# Tuning an antibody Fv against a LigA domain protein

The target was an extradiol ring-cleavage dioxygenase LigAB LigA subunit domain-containing protein from Acidobacteriota.

Target sequence: MAYRDFETFLRNLSKHPDFRAAFKKNKAKVMKEAGLSATEQALVLSGDKAGIRKYMGEKYAAAQEIQID

Starting Fv, numbered sequentially along each chain: VH: QVQLQESGPGLVKPSETLSLTCTVSGGSVIIKRDDSGWIRQPPGKGLEWIGSINYTGYTLYNPSLKSRVTISVDTSKNQFSLKMNSMTAADTAVYYCARIGELETPSGSYVLEFAFDYWGQGTLVTVSS VL: QSALTQPPSVSGAPGQRVAISCTGSSAFKLRSQSVHWYQQLPRTAPKLLIYGNDERPSGVPDRFSGSQSGTSASLVITGLQPEDEADYFCQSLDIKNKAFVFGTGTKVTVL

Structure prediction before any mutation:
């Protein structure tokens, strides 16, 4: 609930190749425009998919593919 | 504007648990993009980040301290807290609470532009028998 | 052992230039993330001095400047003044460990 922008960010990375390409080109800009907190940016930049699943909760993690590469 | 103030005991016996509270005024303890954190400084030495907590309650901890540290938030009191178990003389330090905020840069070229932009005044905790 | 190494001390006369290095390691490189700098006057809390490698918050004089290159960052103070006598710390994020890391600290002495 409180992390709706992060959920939208993760969904956009998974489902939209143009968004994913923009992220790879300038990660800082895309994450700042998505409104990610320091913790959320650290989770993404570290490549910690298990940490992202724990952060988002088991129900979300079971339903979603995470593409942060 | 936003102000942070540490409170808690100044003296802790060895092996006991330190409990500190940071009271936030002039703003909310929960701000979506900002994290809240604890930093300590042994007398005459450098700064060591202890851990932080974000708007969802998710915590990050210094790996060297993680096994004995718990950070929590109480929104009803506009406070966040540090609990550190098994205190020793090496844990004698000034303890600061701080806000970790995103600061805008003109270029926007760098990741993780989060800095400790608001600090409490610090509270000395001495570990002595 | 995620650490940022700084010289323990530097000194200069009033009006001179001093530089403080902040060096990562082979395991912790500074190339893609920001370095921030804090000034700590005696018996006070640290204060943000430079953020995002080279940006000055409102109220910080332009004689303070920062830069980053490779595995190293630098804080430069020109026109050194007596009130600049303080401890200075760099800070960044160890992305691998998701841990905020401070430099070892540098005491600036004004002669």
């Amino acid at each position: 609930m409180a992390y709706r922008d992060f959920e939208t960010f993760l969904r956009n990375l998974s489902k939209h190749p143009d968004f994913r390409a923009a992220f790879k080109k300038n990660k800082a800009k895309v994450m700042k425009e998505a409104g990610l907190s320091a913790t959320e940016q650290a989770l993404v930049l570290s490549g910690d998919k298990a940490g992202i699943r724990k952060y988002m909760g088991e129900k979300y993690a079971a339903a979603q593919e995470i593409q942060i590469d | 504007q936003v102000q942070l103030q540490e409170s808690g005991p100044g003296l802790v016996k060895p092996s006991e648990t330190l409990s500190l509270t940071c009271t936030v005024s002039g703003g909310s303890v929960i701000i979506k993009r900002d994290d809240s954190g604890w930093i300590r400084q042994p007398p005459g030495k450098g700064l060591e980040w202890i851990g932080s907590i974000n708007y969802t309650g998710y915590t990050l901890y210094n790996p060297s301290l993680k096994s004995r540290v718990t950070i929590s938030v109480d929104t009803s009191k506009n406070q966040f807290s540090l609990k550190m178990n098994s205190m020793t003389a090496a844990d004698t330090a000034v303890y600061y609470c701080a806000r970790i905020g995103e600061l805008e840069t003109p270029s926007g070229s760098y990741v993780l532009e989060f800095a400790f932009d608001y600090w409490g005044q610090g509270t000395l905790v001495t570990v002595s028998s | 052992q995620s650490a940022l190494t700084q010289p323990p001390s530097v000194s200069g006369a009033p009006g001179q230039r001093v530089a403080i290095s902040c060096t990562g390691s082979s395991a912790f490189k500074l190339r893609s993330q920001s370095v921030h700098w804090y000034q700590q006057l005696p018996r006070t809390a640290p204060k943000l001095l430079i953020y995002g490698n080279d940006e000055r918050p409102s109220g910080v004089p332009d004689r303070f400047s920062g830069s980053q290159s490779g595995t190293s960052a630098s804080l430069v103070i020109t026109g050194l003044q007596p009130e600049d006598e303080a401890d200075y710390f760099c800070q960044s994020l160890d992305i691998k460990n998701k841990a905020f890391v401070f430099g070892t600290g540098t005491k600036v002495t004004v002669l």

Every structure and binding effect described here was predicted by computation, not measured.

## CDR-H2 and the contacts along target residues 37 to 46

Step 1 was VH Asn54Phe, replacing a CDR-H2 residue that rested against target Thr39 and hydrogen-bonded to target Tyr55. Predicted affinity decreased sharply, and the starting design remained the template for further mutations. The variant had no reliable bound structure. Phenylalanine cannot make the amide's hydrogen bond, and its ring may have been too bulky here.

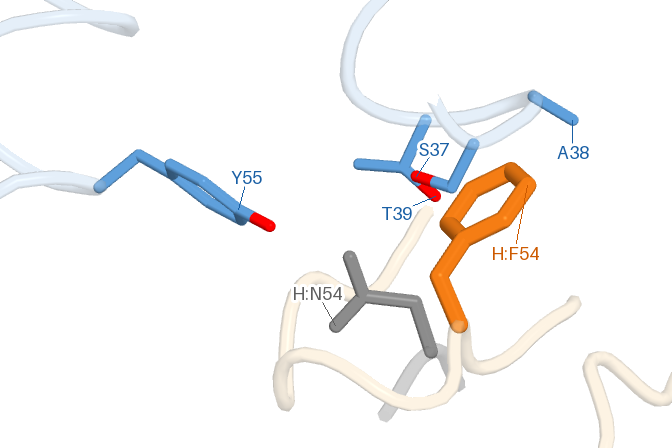
VH Asn54Phe overlaid on the template's pose near target Thr39 and Tyr55, with the old side chain gray, the new one orange and target residues blue. These views use one predicted model apiece and draw its polar contacts as dashes; a bond that most other predictions lack is treated as absent in the text.

Step 2, VH Leu112Gly, removed a CDR-H3 side chain that lay against target Gln41 and Leu45, at a position whose backbone also hydrogen-bonded to that glutamine. The variant scored level with the template and was not kept. Glycine only grazed target Lys32 and Gln41, while VH Tyr58 gained a contact with target Leu43 that may have offset the loss.

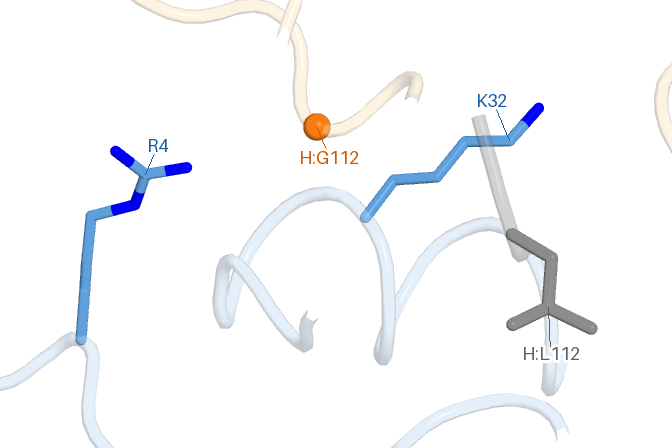
VH Leu112Gly near target Arg4 and Lys32, with the template overlaid on the new pose.

Step 3 combined VH Tyr55Ala, VH Tyr110Trp and VL Ile95Asn. VH Tyr55 had touched target Ala2, Tyr3, Ser37 and Glu40, hydrogen-bonding to Glu40 and the Ala2 backbone. VH Tyr110 had brushed target Ala28 and Lys32, and VL Ile95 had leaned on target Leu45 and Ser46. The result was a large predicted loss, with no trustworthy pose. Losing the VH Tyr55 ring was a plausible cause, but these mutations were not tested separately.

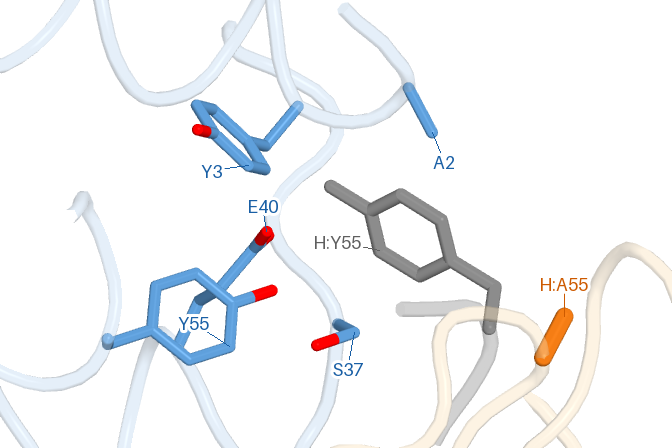
VH Tyr55Ala overlaid on the template's pose, with target Ala2, Tyr3, Ser37 and Glu40.

In step 4, VH Tyr55Pro changed only that tyrosine, which bridged the target's N-terminus and Glu40. This variant scored far below the template and could not be placed with confidence. Proline, like alanine, lacks both the aromatic ring and the hydroxyl, suggesting that the bridge mattered, although it could also have distorted the loop.

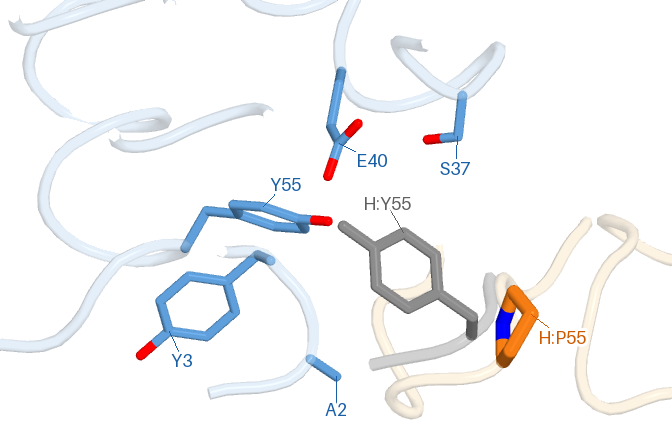
VH Tyr55Pro overlaid on the template's pose, with target Ala2, Tyr3, Ser37 and Glu40.

## The VH loops around target Lys32, Thr39 and Asp5

Step 5, VH Glu104Asp, shortened a CDR-H3 residue that had no consistent contact with the target. Predicted affinity increased, and the variant became the template. The aspartate did not engage the target either, but VH Thr105 gained backbone and side-chain hydrogen bonds to target Lys32, and the VH Gly108 backbone bonded to target Asn26. VH Phe114 lost its contact with target Gln41. The benefit was probably indirect, with the same charge on a shorter side chain letting the loop settle differently.

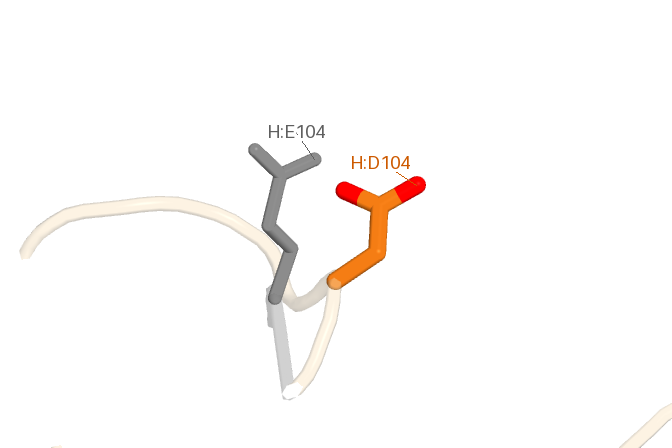
VH Glu104Asp, with no target residue near enough to draw.

Step 6 applied VH Asn54Phe to the new template, where the asparagine still met target Thr39 and Tyr55. The variant was expected to be a much weaker binder, and no dependable complex emerged. The change in CDR-H3 apparently did nothing to make this polar site accept a ring.

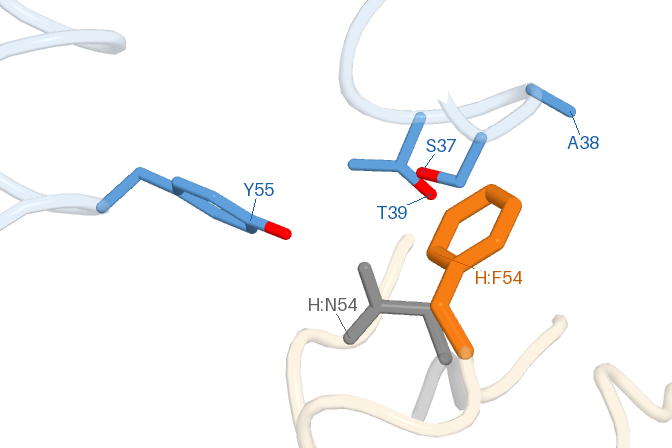
VH Asn54Phe overlaid on the template's pose beside target Ser37, Ala38, Thr39 and Tyr55.

Step 7 was VH Lys32Arg in CDR-H1, where the lysine now only skimmed target Asp5. Predicted affinity was essentially unchanged, so the lysine stayed. Arginine's broader charged group formed salt bridges with target Asp5 and Glu40 and a hydrogen bond to the target Gly35 backbone. However, VH Asn54 lost contact with target Thr39 and VH Gly108 lost its bond to target Asn26, which may have cancelled those gains.

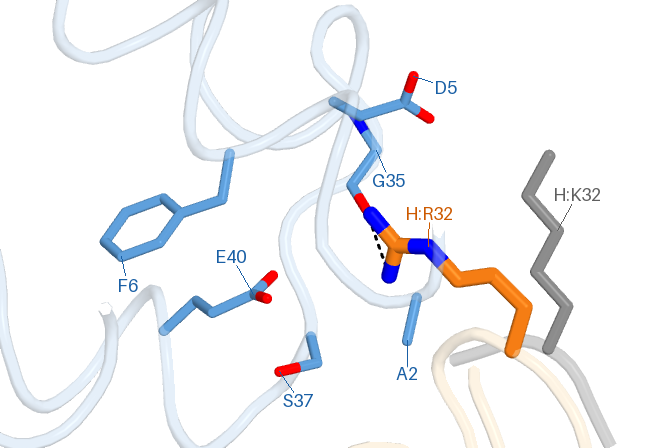
VH Lys32Arg with target Asp5, Gly35 and Glu40.

## CDR-H3 and its neighbouring loops

Step 8 returned to VH Leu112Gly, with the leucine still against target Gln41 and Leu45. There was no appreciable predicted gain or loss, and the template was retained. Glycine made no lasting contact, VH Val111 left target Met31, and VH Thr105 lost its backbone bond to target Lys32. New hydrogen bonds from VH Arg33, Asp35 and Asn54 to target Lys32, Thr39 and Ser37, respectively, suggested that other loops compensated.

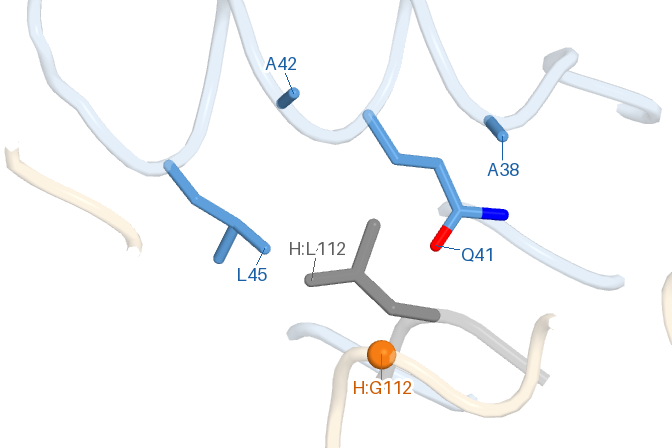
VH Leu112Gly with target Ala38, Gln41, Ala42 and Leu45.

Step 9, VH Glu113Thr, replaced a glutamate that formed a salt bridge with target Lys32. It scored about the same as the template and was set aside. Threonine hardly reached the lysine, and VH Thr105, Gly108 and Val111 each lost an interaction. In exchange, VH Glu102 settled against that lysine, and VH Asp35 and Asn54 gained hydrogen bonds. The salt bridge therefore seemed replaceable.

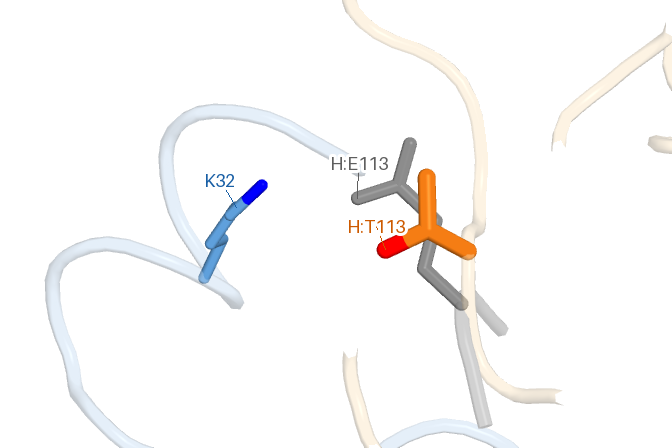
VH Glu113Thr with target Lys32.

Step 10 was VH Gly108Asn, at the position whose backbone bonded to target Asn26. Predicted affinity was far lower. The new asparagine found no stable partner, VH Thr105 lost its bonds to target Lys32, and VH Val111 came away from target Ala28. This polar side chain may have favored a loop shape that fitted the target poorly.

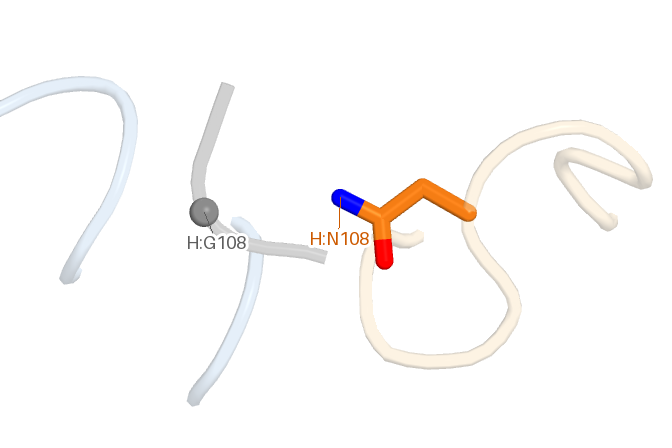
VH Gly108Asn with the template overlaid on the new pose and no target residue near enough to draw.

Step 11 joined VH Lys32Arg, Asn54Phe and Gly108Pro. The lysine had brushed target Asp5, the asparagine had met target Thr39 and Tyr55, and the glycine had bonded to target Asn26. The combination scored far below the template, and its placement was uncertain. Asn54Phe had caused large predicted losses alone, so this result said little about the proline.

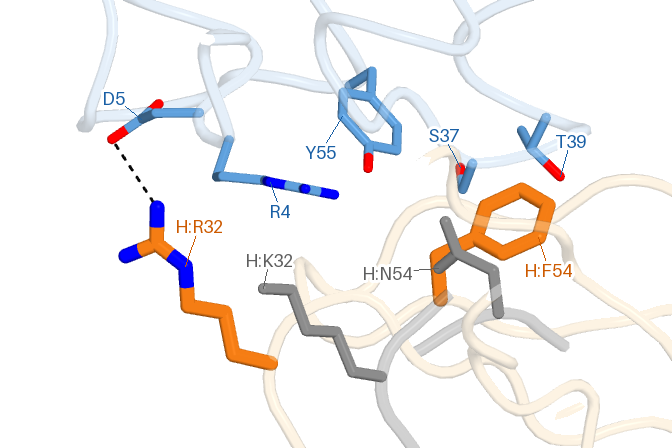
VH Asn54Phe and Lys32Arg with target Asp5, Ser37, Thr39 and Tyr55.

Step 12 brought together VH Gly108Pro, VH Glu113Thr and VL Leu93Phe. Beforehand, the glycine bonded to target Asn26, the glutamate paired with target Lys32, and the CDR-L3 leucine scarcely reached target Ala42. Predicted affinity was higher, and all three mutations entered the template.

Proline kept the backbone bond and laid its ring against target Ala28, Lys29 and Lys32. Threonine only grazed that lysine, while the larger phenylalanine made fuller contact with target Ala42. VH Leu112 also reached target Ala38, although VH Asp35 and Asn54 lost interactions with target Thr39, as did VH Thr56 with target Tyr55. Added nonpolar packing was a likely explanation, and would fit proline succeeding where asparagine had not. Glu113Thr had been neutral alone, but the contributions of the other two could not be separated.

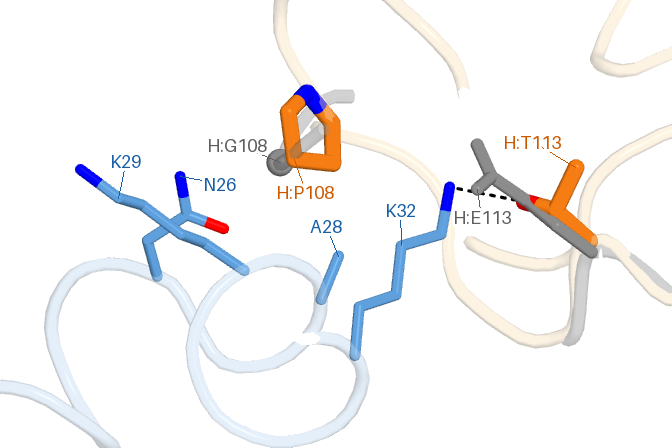
VH Gly108Pro and Glu113Thr with target Asn26, Ala28, Lys29 and Lys32.

## The surfaces at target Tyr55 and Ala28

Step 13 introduced VH Asn54Phe into this template, where the asparagine retained only its hydrogen bond to target Tyr55. A large predicted loss followed, without a credible bound arrangement. Since the packing against target Thr39 was already gone, the missing bond or the ring's bulk was the likelier cause.

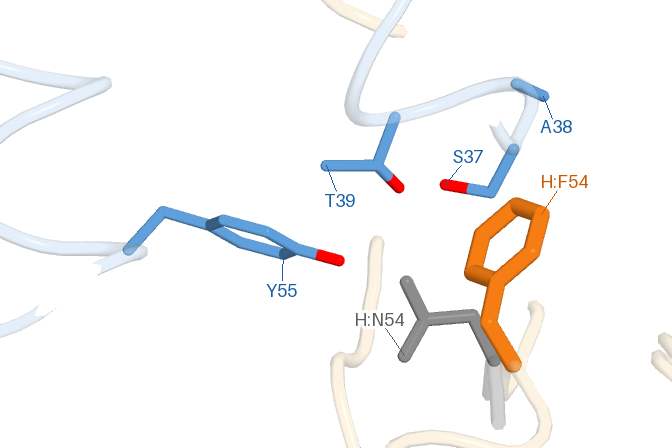
VH Asn54Phe overlaid on the template's pose near target Thr39 and Tyr55.

Step 14 combined VH Asn54Phe, Glu102Asp and Val111Leu. The asparagine had bonded to target Tyr55, the glutamate had lightly touched target Lys32, Leu36 and Gln41, and the valine had nestled against target Ala28, Met31 and Leu45. Predicted affinity decreased steeply, and no binding mode could be assigned reliably. Asn54Phe could account for that by itself, leaving the two conservative mutations unjudged.

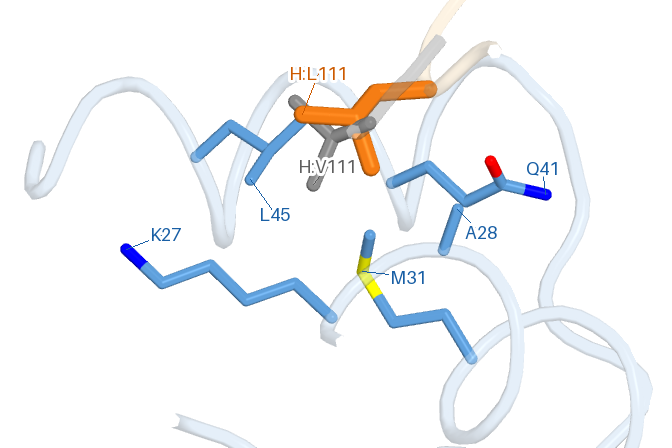
VH Val111Leu with target Ala28, Met31, Gln41 and Leu45.

Step 15, VH Ser109Leu, changed a CDR-H3 serine in glancing contact with target Ala28. Predicted affinity held steady, and the serine was kept. Leucine merely brushed target Asn26 and Ala28, probably burying too little surface to matter.

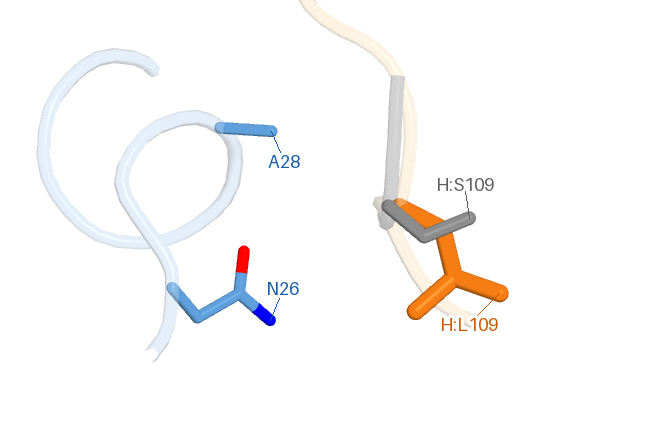
VH Ser109Leu with target Asn26 and Ala28.

## The interface as a whole

The best design came from step 12 and carried VH Glu104Asp, Gly108Pro and Glu113Thr with VL Leu93Phe. It was expected to be a much stronger binder than the starting Fv, though confidence in its modelled interface was only moderate.

Final sequences: VH: QVQLQESGPGLVKPSETLSLTCTVSGGSVIIKRDDSGWIRQPPGKGLEWIGSINYTGYTLYNPSLKSRVTISVDTSKNQFSLKMNSMTAADTAVYYCARIGELDTPSPSYVLTFAFDYWGQGTLVTVSS VL: QSALTQPPSVSGAPGQRVAISCTGSSAFKLRSQSVHWYQQLPRTAPKLLIYGNDERPSGVPDRFSGSQSGTSASLVITGLQPEDEADYFCQSFDIKNKAFVFGTGTKVTVL

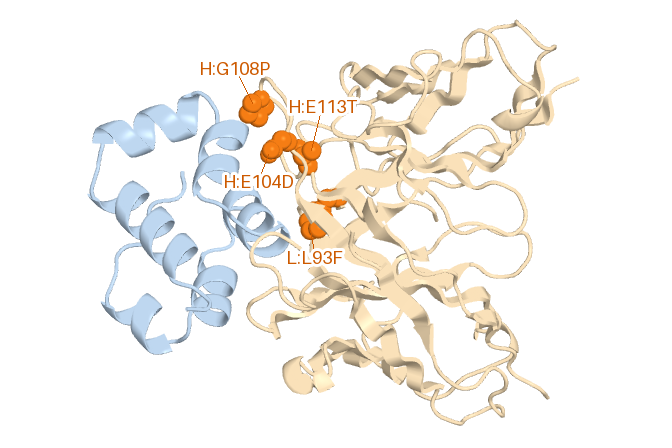
The final complex, with the target pale blue, the binder pale orange and the mutated side chains as orange spheres.

In CDR-H2, the predictions favored a small hydrogen-bonding asparagine at VH 54, facing target Tyr55, and a tyrosine at VH 55, spanning target Ala2, Ser37 and Glu40. In CDR-H3, they favored aspartate at VH 104 and, as part of a combination with VH Thr113 and VL Phe93, a nonpolar proline at VH 108.

The best model also covered target Leu45 with hydrophobic VH Val111, VH Leu112 and VL Ile95, and paired VH Lys32 and VL Lys98 with target Asp5 and Asp48, respectively. Of those, only VH 32 and 112 were mutated alone, and the substitutions tried made little predicted difference, as at VH 109 and 113. The predictions argued against phenylalanine at VH 54, losing the tyrosine at VH 55, and asparagine at VH 108.